# Nanobody replacements against a YmgB/AriR family protein

The surface this nanobody covers is mostly helical, with hydrophobic side chains set among charged and polar ones and a stretch of loop at its edge. It belongs to the target, a biofilm development regulator of the YmgB/AriR family from Erwiniaceae. All structures and changes in binding here come from computation, and none is measured.

Target sequence: MPQTRVGPALQNYLDSPDEQYATEAAIIGSIVRKLVATTGHVNNRAIILALVNELESKNNPIHQDVLRNCLQIVVGHTPDENN

Starting nanobody: QVQLQESGGGLVQAGGSLRLSCAASGNISNVLLMGWYRQAPGKERELVASILNKRLTNYADSVKGRFTISRDNAKNTVYLQMNSLKPEDTAVYYCAAADIYRLRFGRLSPSTVSYWGQGTQVTVSS

Numbering runs sequentially along each chain, without an antibody scheme. Every replacement is made in the binder, on the current lead, which at first is the starting design.

Trial 1. True or false: with A98T+F105Y+P110L, the binder is predicted to bind less well than the starting design. False; predicted binding improves, and this becomes the current lead. In CDR3, Tyr105 keeps phenylalanine's packing on target Arg68 and Gln72 and adds Asn69, though it loses a backbone hydrogen bond to Gln72. A hydroxyl may suit this polar patch. Positions 98 and 110 make no steady contact before or after, but could share the credit.

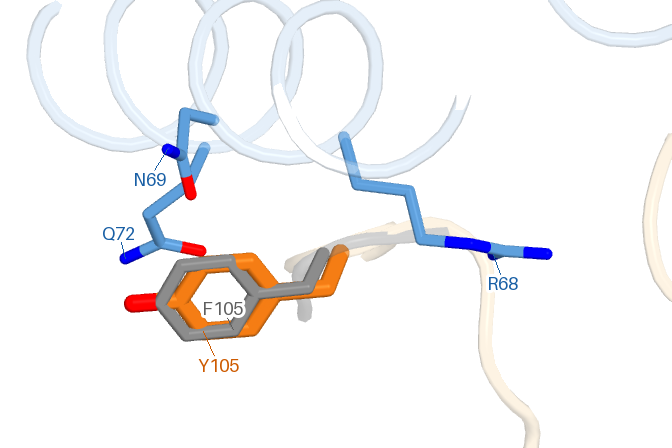
F105Y beside target Arg68, Asn69 and Gln72, with the old side chain gray, the new one orange and target residues blue. Throughout, dashed lines are the polar contacts of just the one model drawn; the text goes by what most predictions agree on, which may be fewer bonds.

Trial 2. Does L103P+G106E give better predicted affinity than the current lead has? No, far poorer, with no reliable pose. In the lead's CDR3, Leu103 rests against target Leu71, and the Gly106 backbone hydrogen-bonds to target Arg68. Proline restricts the backbone and glutamate adds bulk and charge, so either could distort the loop.

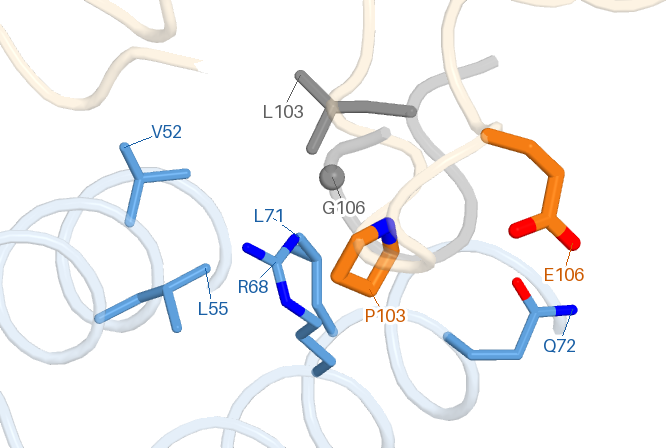
L103P+G106E laid onto the earlier pose, near target Leu55, Arg68 and Leu71.

Trial 3. Would R107W be expected to tighten or loosen the grip on the target? Loosen it greatly, leaving no dependable pose. Binder Arg107, in CDR3, packs against target Arg68 despite their like charges. Tryptophan removes that repulsion, but its rigid rings may not fit where a flexible chain does.

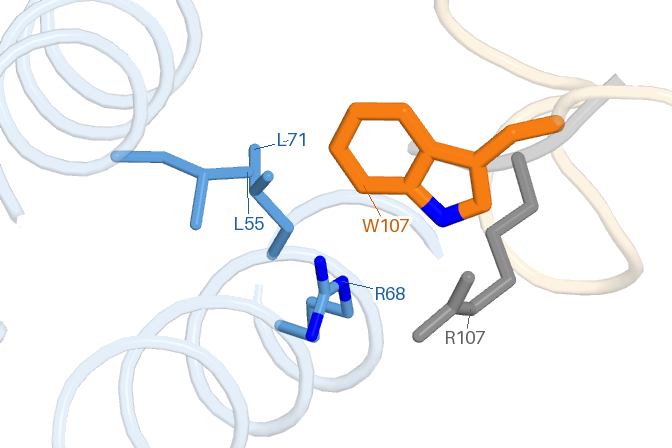
R107W with target Leu55, Arg68 and Leu71.

Trial 4. Pick the word for the L52P variant's predicted binding: stronger or weaker? Much weaker, and its placement is uncertain. Binder Leu52, in CDR2, makes a hydrophobic contact with target Val52. Proline probably sacrifices that contact and may bend the neighboring backbone that reaches target Glu56.

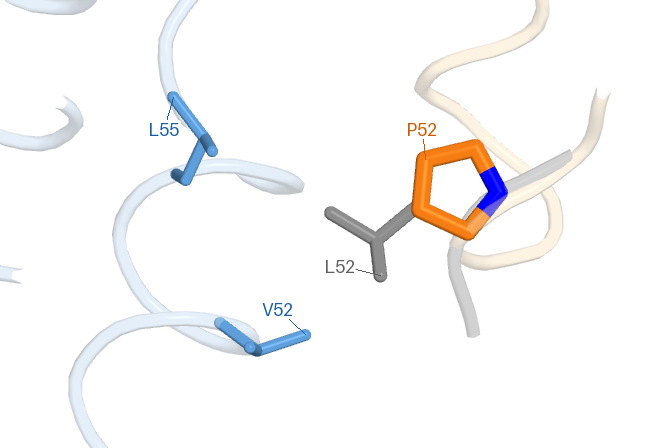
L52P laid onto the earlier pose, beside target Val52 and Leu55.

Trial 5. True or false: with Y101T+L103Y, the modelled binder no longer holds the target as well as the current lead. True, by a wide margin, and no convincing pose emerges. The lead's Tyr101 lies against target Ile48 and Thr78, and its Leu103 against target Leu71. Threonine may be too short for the first site, or tyrosine too large for the second.

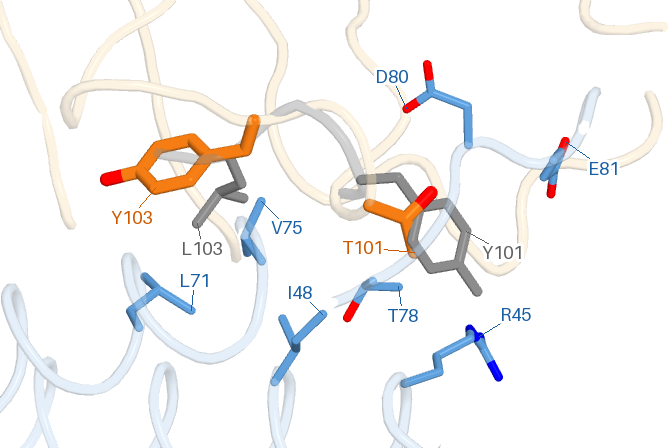
Y101T+L103Y with target residues including Ile48, Leu71 and Thr78.

Trial 6. Does N30D+N53G+V113T improve on the current lead's computed affinity? No, it is poorer. In CDR1, Asp30 turns a hydrogen bond with target Arg45 into a salt bridge. In CDR2, however, binder Asn53 packs on target Val52 and Glu56 and hydrogen-bonds to target Asn53 and Glu56, whereas glycine only grazes the surface. That loss plausibly outweighs the new charge pair. Position 113 has no lasting contact either way.

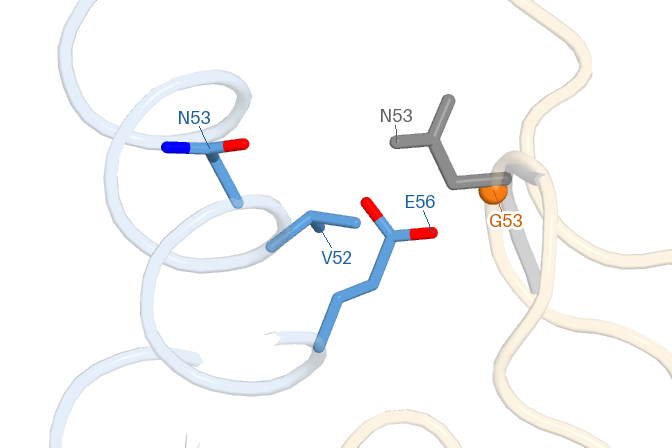
N53G opposite target Val52, Asn53 and Glu56.

Trial 7. Would S29R+L32D+R104L tighten or loosen the predicted grip? Loosen it sharply, with no trustworthy pose. In the lead, the Ser29 backbone bonds to target Arg45, Leu32 covers target Leu49 and Val52, and Arg104 just brushes target Arg68, Leu71 and Gln72. Aspartate against a hydrophobic patch is a likely culprit, as is one arginine near another, but the effects cannot be separated.

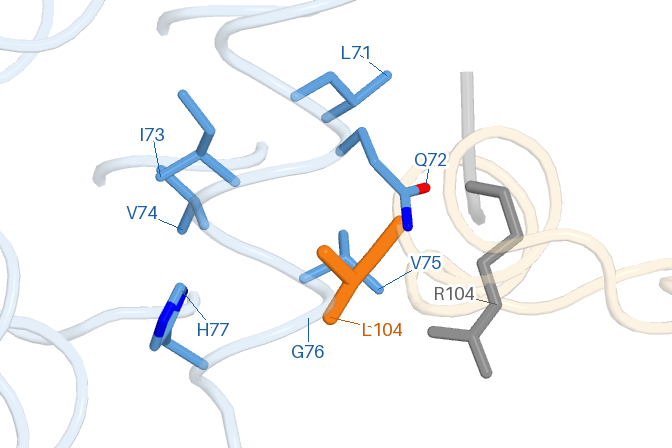
R104L laid onto the earlier pose, near target Leu71, Gln72 and Val75.

Trial 8. Is the L56W+Y101S+R107A variant's computed binding stronger or weaker? Far weaker, without a settled pose. Three of the lead's packing contacts are at stake: Leu56 on target Leu55, Tyr101 on target Ile48 and Thr78, and Arg107 on target Arg68. Tryptophan may crowd the first, while serine and alanine probably fall short of the others.

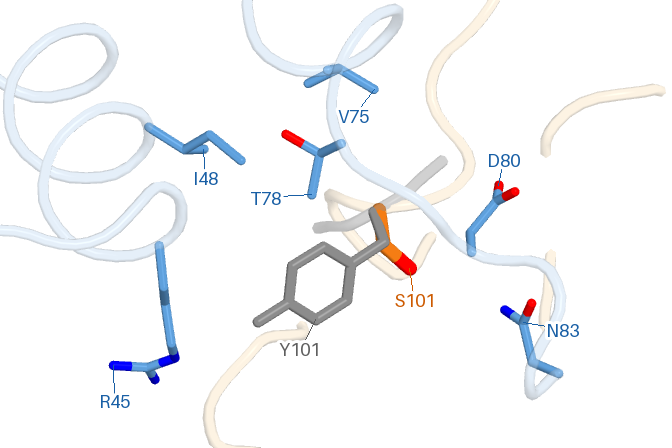
Y101S laid onto the earlier pose, near target Arg45, Ile48 and Thr78.

Trial 9. True or false: N30L+Y101M lowers predicted binding relative to the current lead. True, severely, and the binder cannot be placed with confidence. Leucine's side chain cannot make the hydrogen bond from binder Asn30 to target Arg45. Methionine is hydrophobic but lacks the flat ring that Tyr101 sets against target Ile48 and Thr78. Either loss could matter.

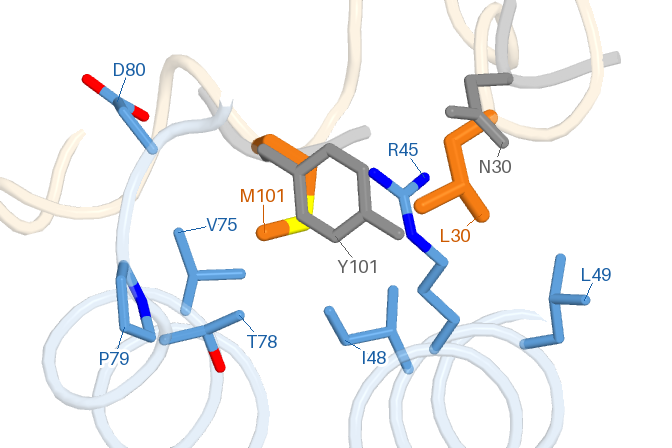
N30L+Y101M with target residues including Arg45, Ile48 and Thr78.

Trial 10. Does R55P+I100V+R104P give better modelled affinity than the current lead has? No, far poorer, and the binder sits differently. Pro55 loses the packing and backbone hydrogen bond that Arg55 makes with target Glu56. Binder position 100 moves from target Ile48 to Leu55 and Leu71. Position 104, previously peripheral, now packs on target Ile48, Leu49 and Val52, with a backbone bond to Arg45. These new contacts apparently fail to compensate for the old arrangement.

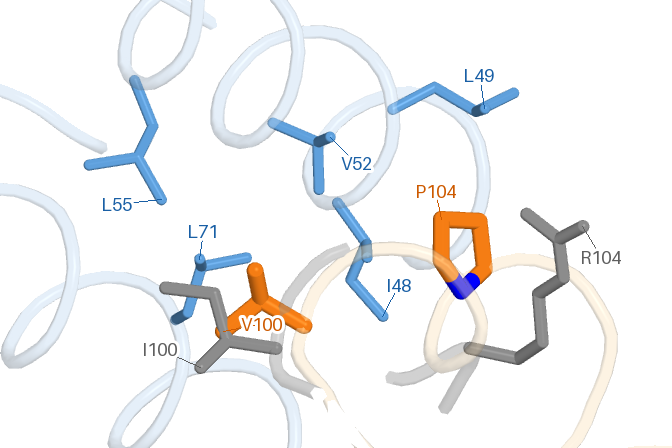
I100V+R104P, with the old binder laid onto the new pose, near target Ile48, Leu49, Val52, Leu55 and Leu71.

Trial 11. Would R104G be predicted to tighten or loosen the grip? Tighten it, and the variant becomes the current lead. Binder Arg104 only skims target Arg68, Leu71 and Gln72, whereas Gly104 forms a backbone-to-backbone hydrogen bond with Gln72. Dropping the side chain probably lets CDR3 settle closer, and it removes a positive charge near Arg68.

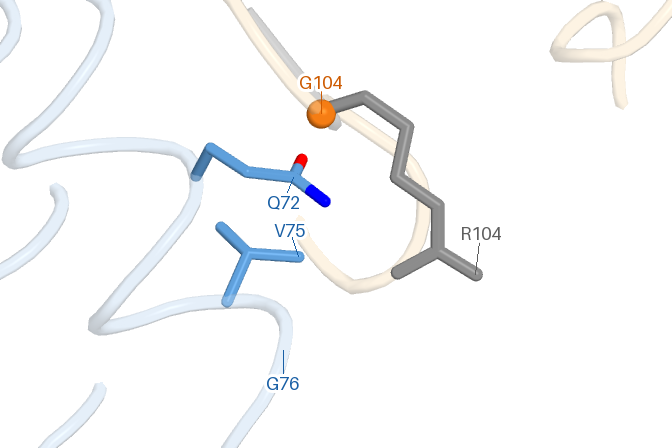
R104G beside target Gln72, Val75 and Gly76.

Trial 12. Pick the word for predicted binding with R55K+T112N: stronger or weaker? Stronger, so both replacements join the current lead. Binder Lys55 keeps the backbone hydrogen bond to target Glu56 but loses arginine's packing there, and position 112 makes no steady contact in either form. Elsewhere, binder Tyr101 regains packing on target Ile48. The contacts at the replaced positions do not explain the gain.

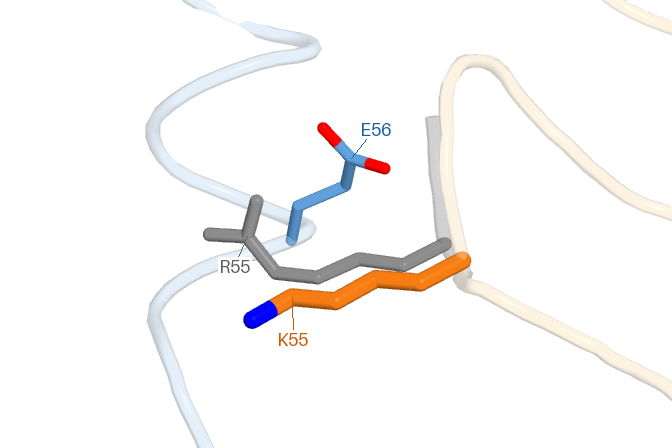
R55K beside target Glu56.

Trial 13. True or false: with S29N+N30E+R102L, the binder is expected to bind less well than the current lead. True, much less well. Binder Asn29 retains the backbone bond to target Arg45, and position 102 still hardly touches target Val75. Glu30 loses asparagine's hydrogen bond to Arg45 despite its complementary charge, perhaps because it is too long. A salt bridge that the lead now makes between its Arg107 and target Asp65 also disappears.

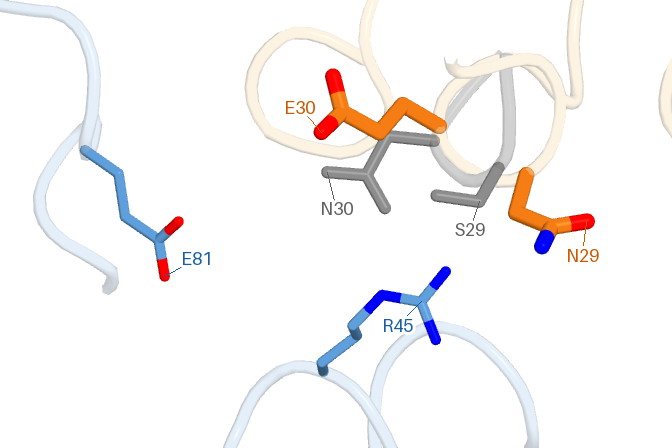
S29N+N30E with target Arg45 and Glu81.

Trial 14. Does L52I+R102V+R107Y raise predicted affinity above the current lead's? No, it falls steeply, and no reliable pose is found. In the lead, Leu52 packs on target Val52, Arg102 grazes target Val75, and Arg107 pairs with target Asp65 while lying against Arg68. Tyrosine cannot form that salt bridge and may fit poorly, as tryptophan seems to, though the other replacements could contribute.

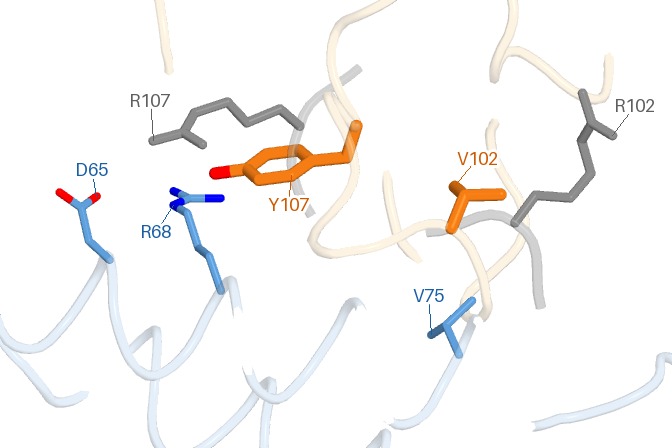
R102V+R107Y laid onto the earlier pose, near target Asp65, Arg68 and Val75.

Trial 15. Would K55A+G104F tighten or loosen the modelled grip? Loosen it. Both binder positions keep their backbone hydrogen bonds, Ala55 to target Glu56 and Phe104 to target Gln72, but the bridge from binder Arg107 to target Asp65 is lost. The new ring may nudge CDR3, or the missing lysine charge may matter near Glu56.

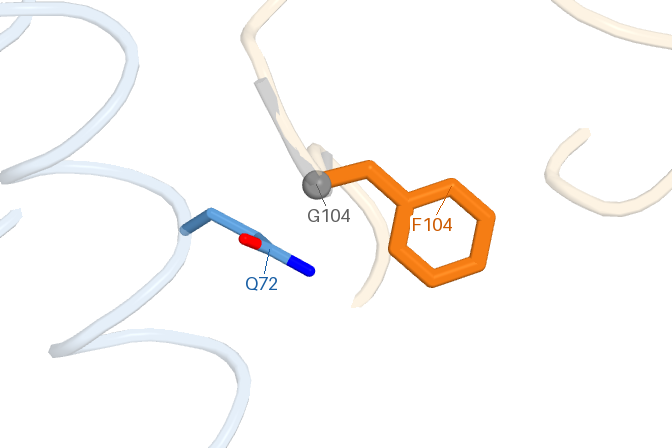
G104F beside target Gln72.

Trial 16. Is the L56N variant's predicted binding stronger or weaker? Weaker. Binder Leu56 packs on target Leu55, and asparagine trades this for a hydrogen bond to target Arg68. Covering the hydrophobic leucine appears to be worth more than the added polar bond.

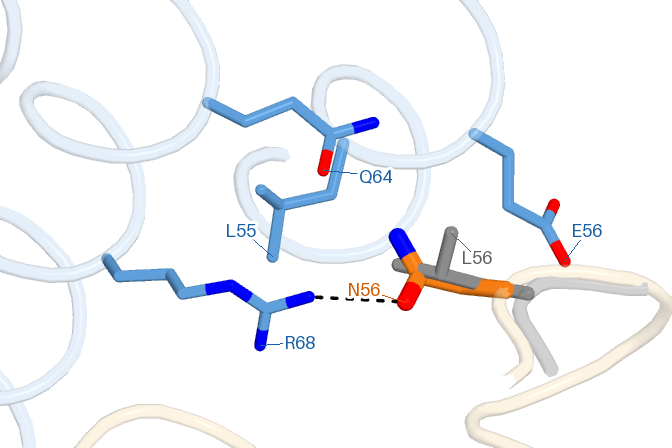
L56N with target Leu55, Glu56, Gln64 and Arg68.

Trial 17. True or false: G104N leaves computed binding below that of the current lead. True. Binder Asn104 loses glycine's backbone bond and scarcely meets target Gln72. Binder Tyr105 gains a backbone bond to Gln72, and binder Ile100 trades target Leu49 for Arg45. The Leu103 contact with target Leu71 and the Arg107 bridge to target Asp65 both vanish, suggesting that this side chain shifts much of CDR3.

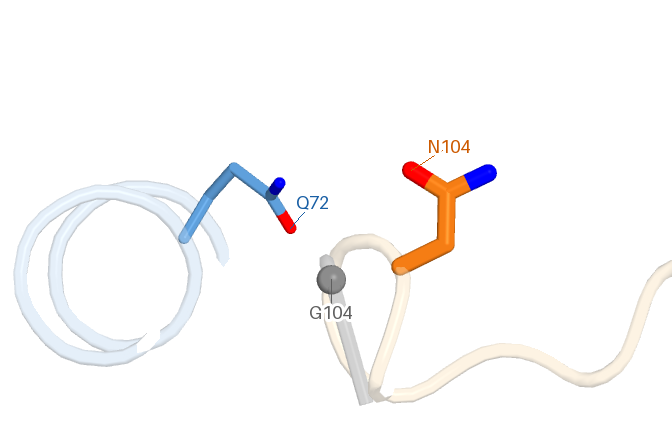
G104N beside target Gln72.

Trial 18. Does R107Q give better predicted affinity than the current lead has? No, poorer. Binder Gln107 still packs on target Arg68 and removes the like-charge pairing, but forfeits the salt bridge to target Asp65. That attraction seems to outweigh the repulsion.

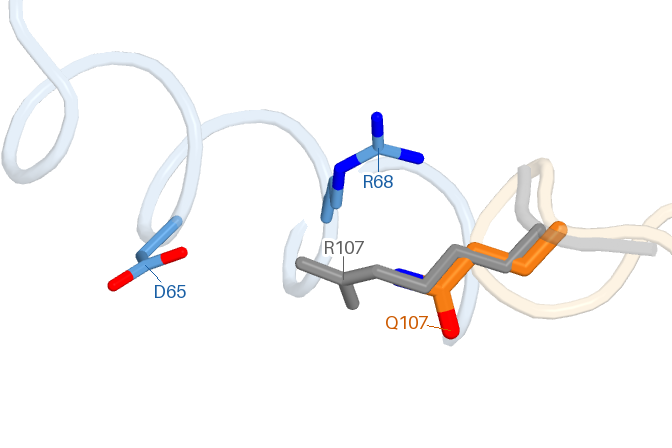
R107Q with target Asp65 and Arg68.

The best design comes from trial 12 and carries R55K+A98T+R104G+F105Y+P110L+T112N. It is predicted to bind far better than the starting design, and its interface is modelled with confidence.

Final nanobody: QVQLQESGGGLVQAGGSLRLSCAASGNISNVLLMGWYRQAPGKERELVASILNKKLTNYADSVKGRFTISRDNAKNTVYLQMNSLKPEDTAVYYCAATDIYRLGYGRLSLSNVSYWGQGTQVTVSS

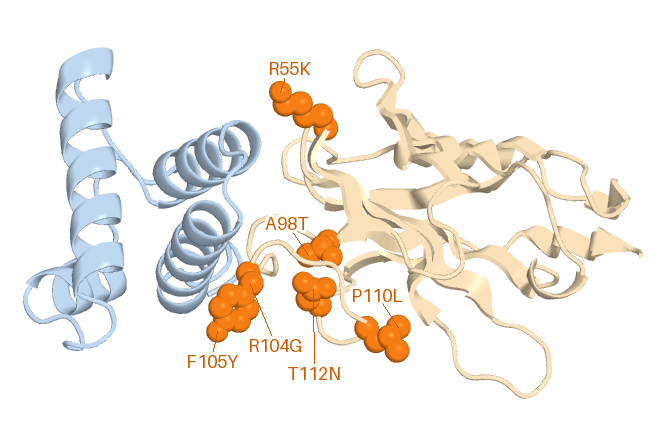
The whole final complex, with the target pale blue, the binder pale orange and side chains that differ from the start as orange spheres.

The predictions favor a binder that covers the target's Ile48, Leu49, Val52, Leu55 and Leu71 with hydrophobic side chains: leucines at binder positions 32, 52, 56 and 103, along with Ile100 and the ring of Tyr101. Around this core, they favor short polar side chains, with binder Asn30 facing target Arg45 and binder Asn53 facing target Asn53 and Glu56. Several of these preferences rest on retained contacts or combined replacements and are less certain.

In CDR3, the predictions favor Gly104 for a backbone bond to target Gln72, an aromatic ring at 105 over target Arg68 and Gln72, and Arg107 to reach target Asp65. They disfavor proline in the contacting loops, larger residues at 104, bulky rings or a neutral amide at 107, and polar side chains in place of hydrophobic packing, even when a new hydrogen bond results.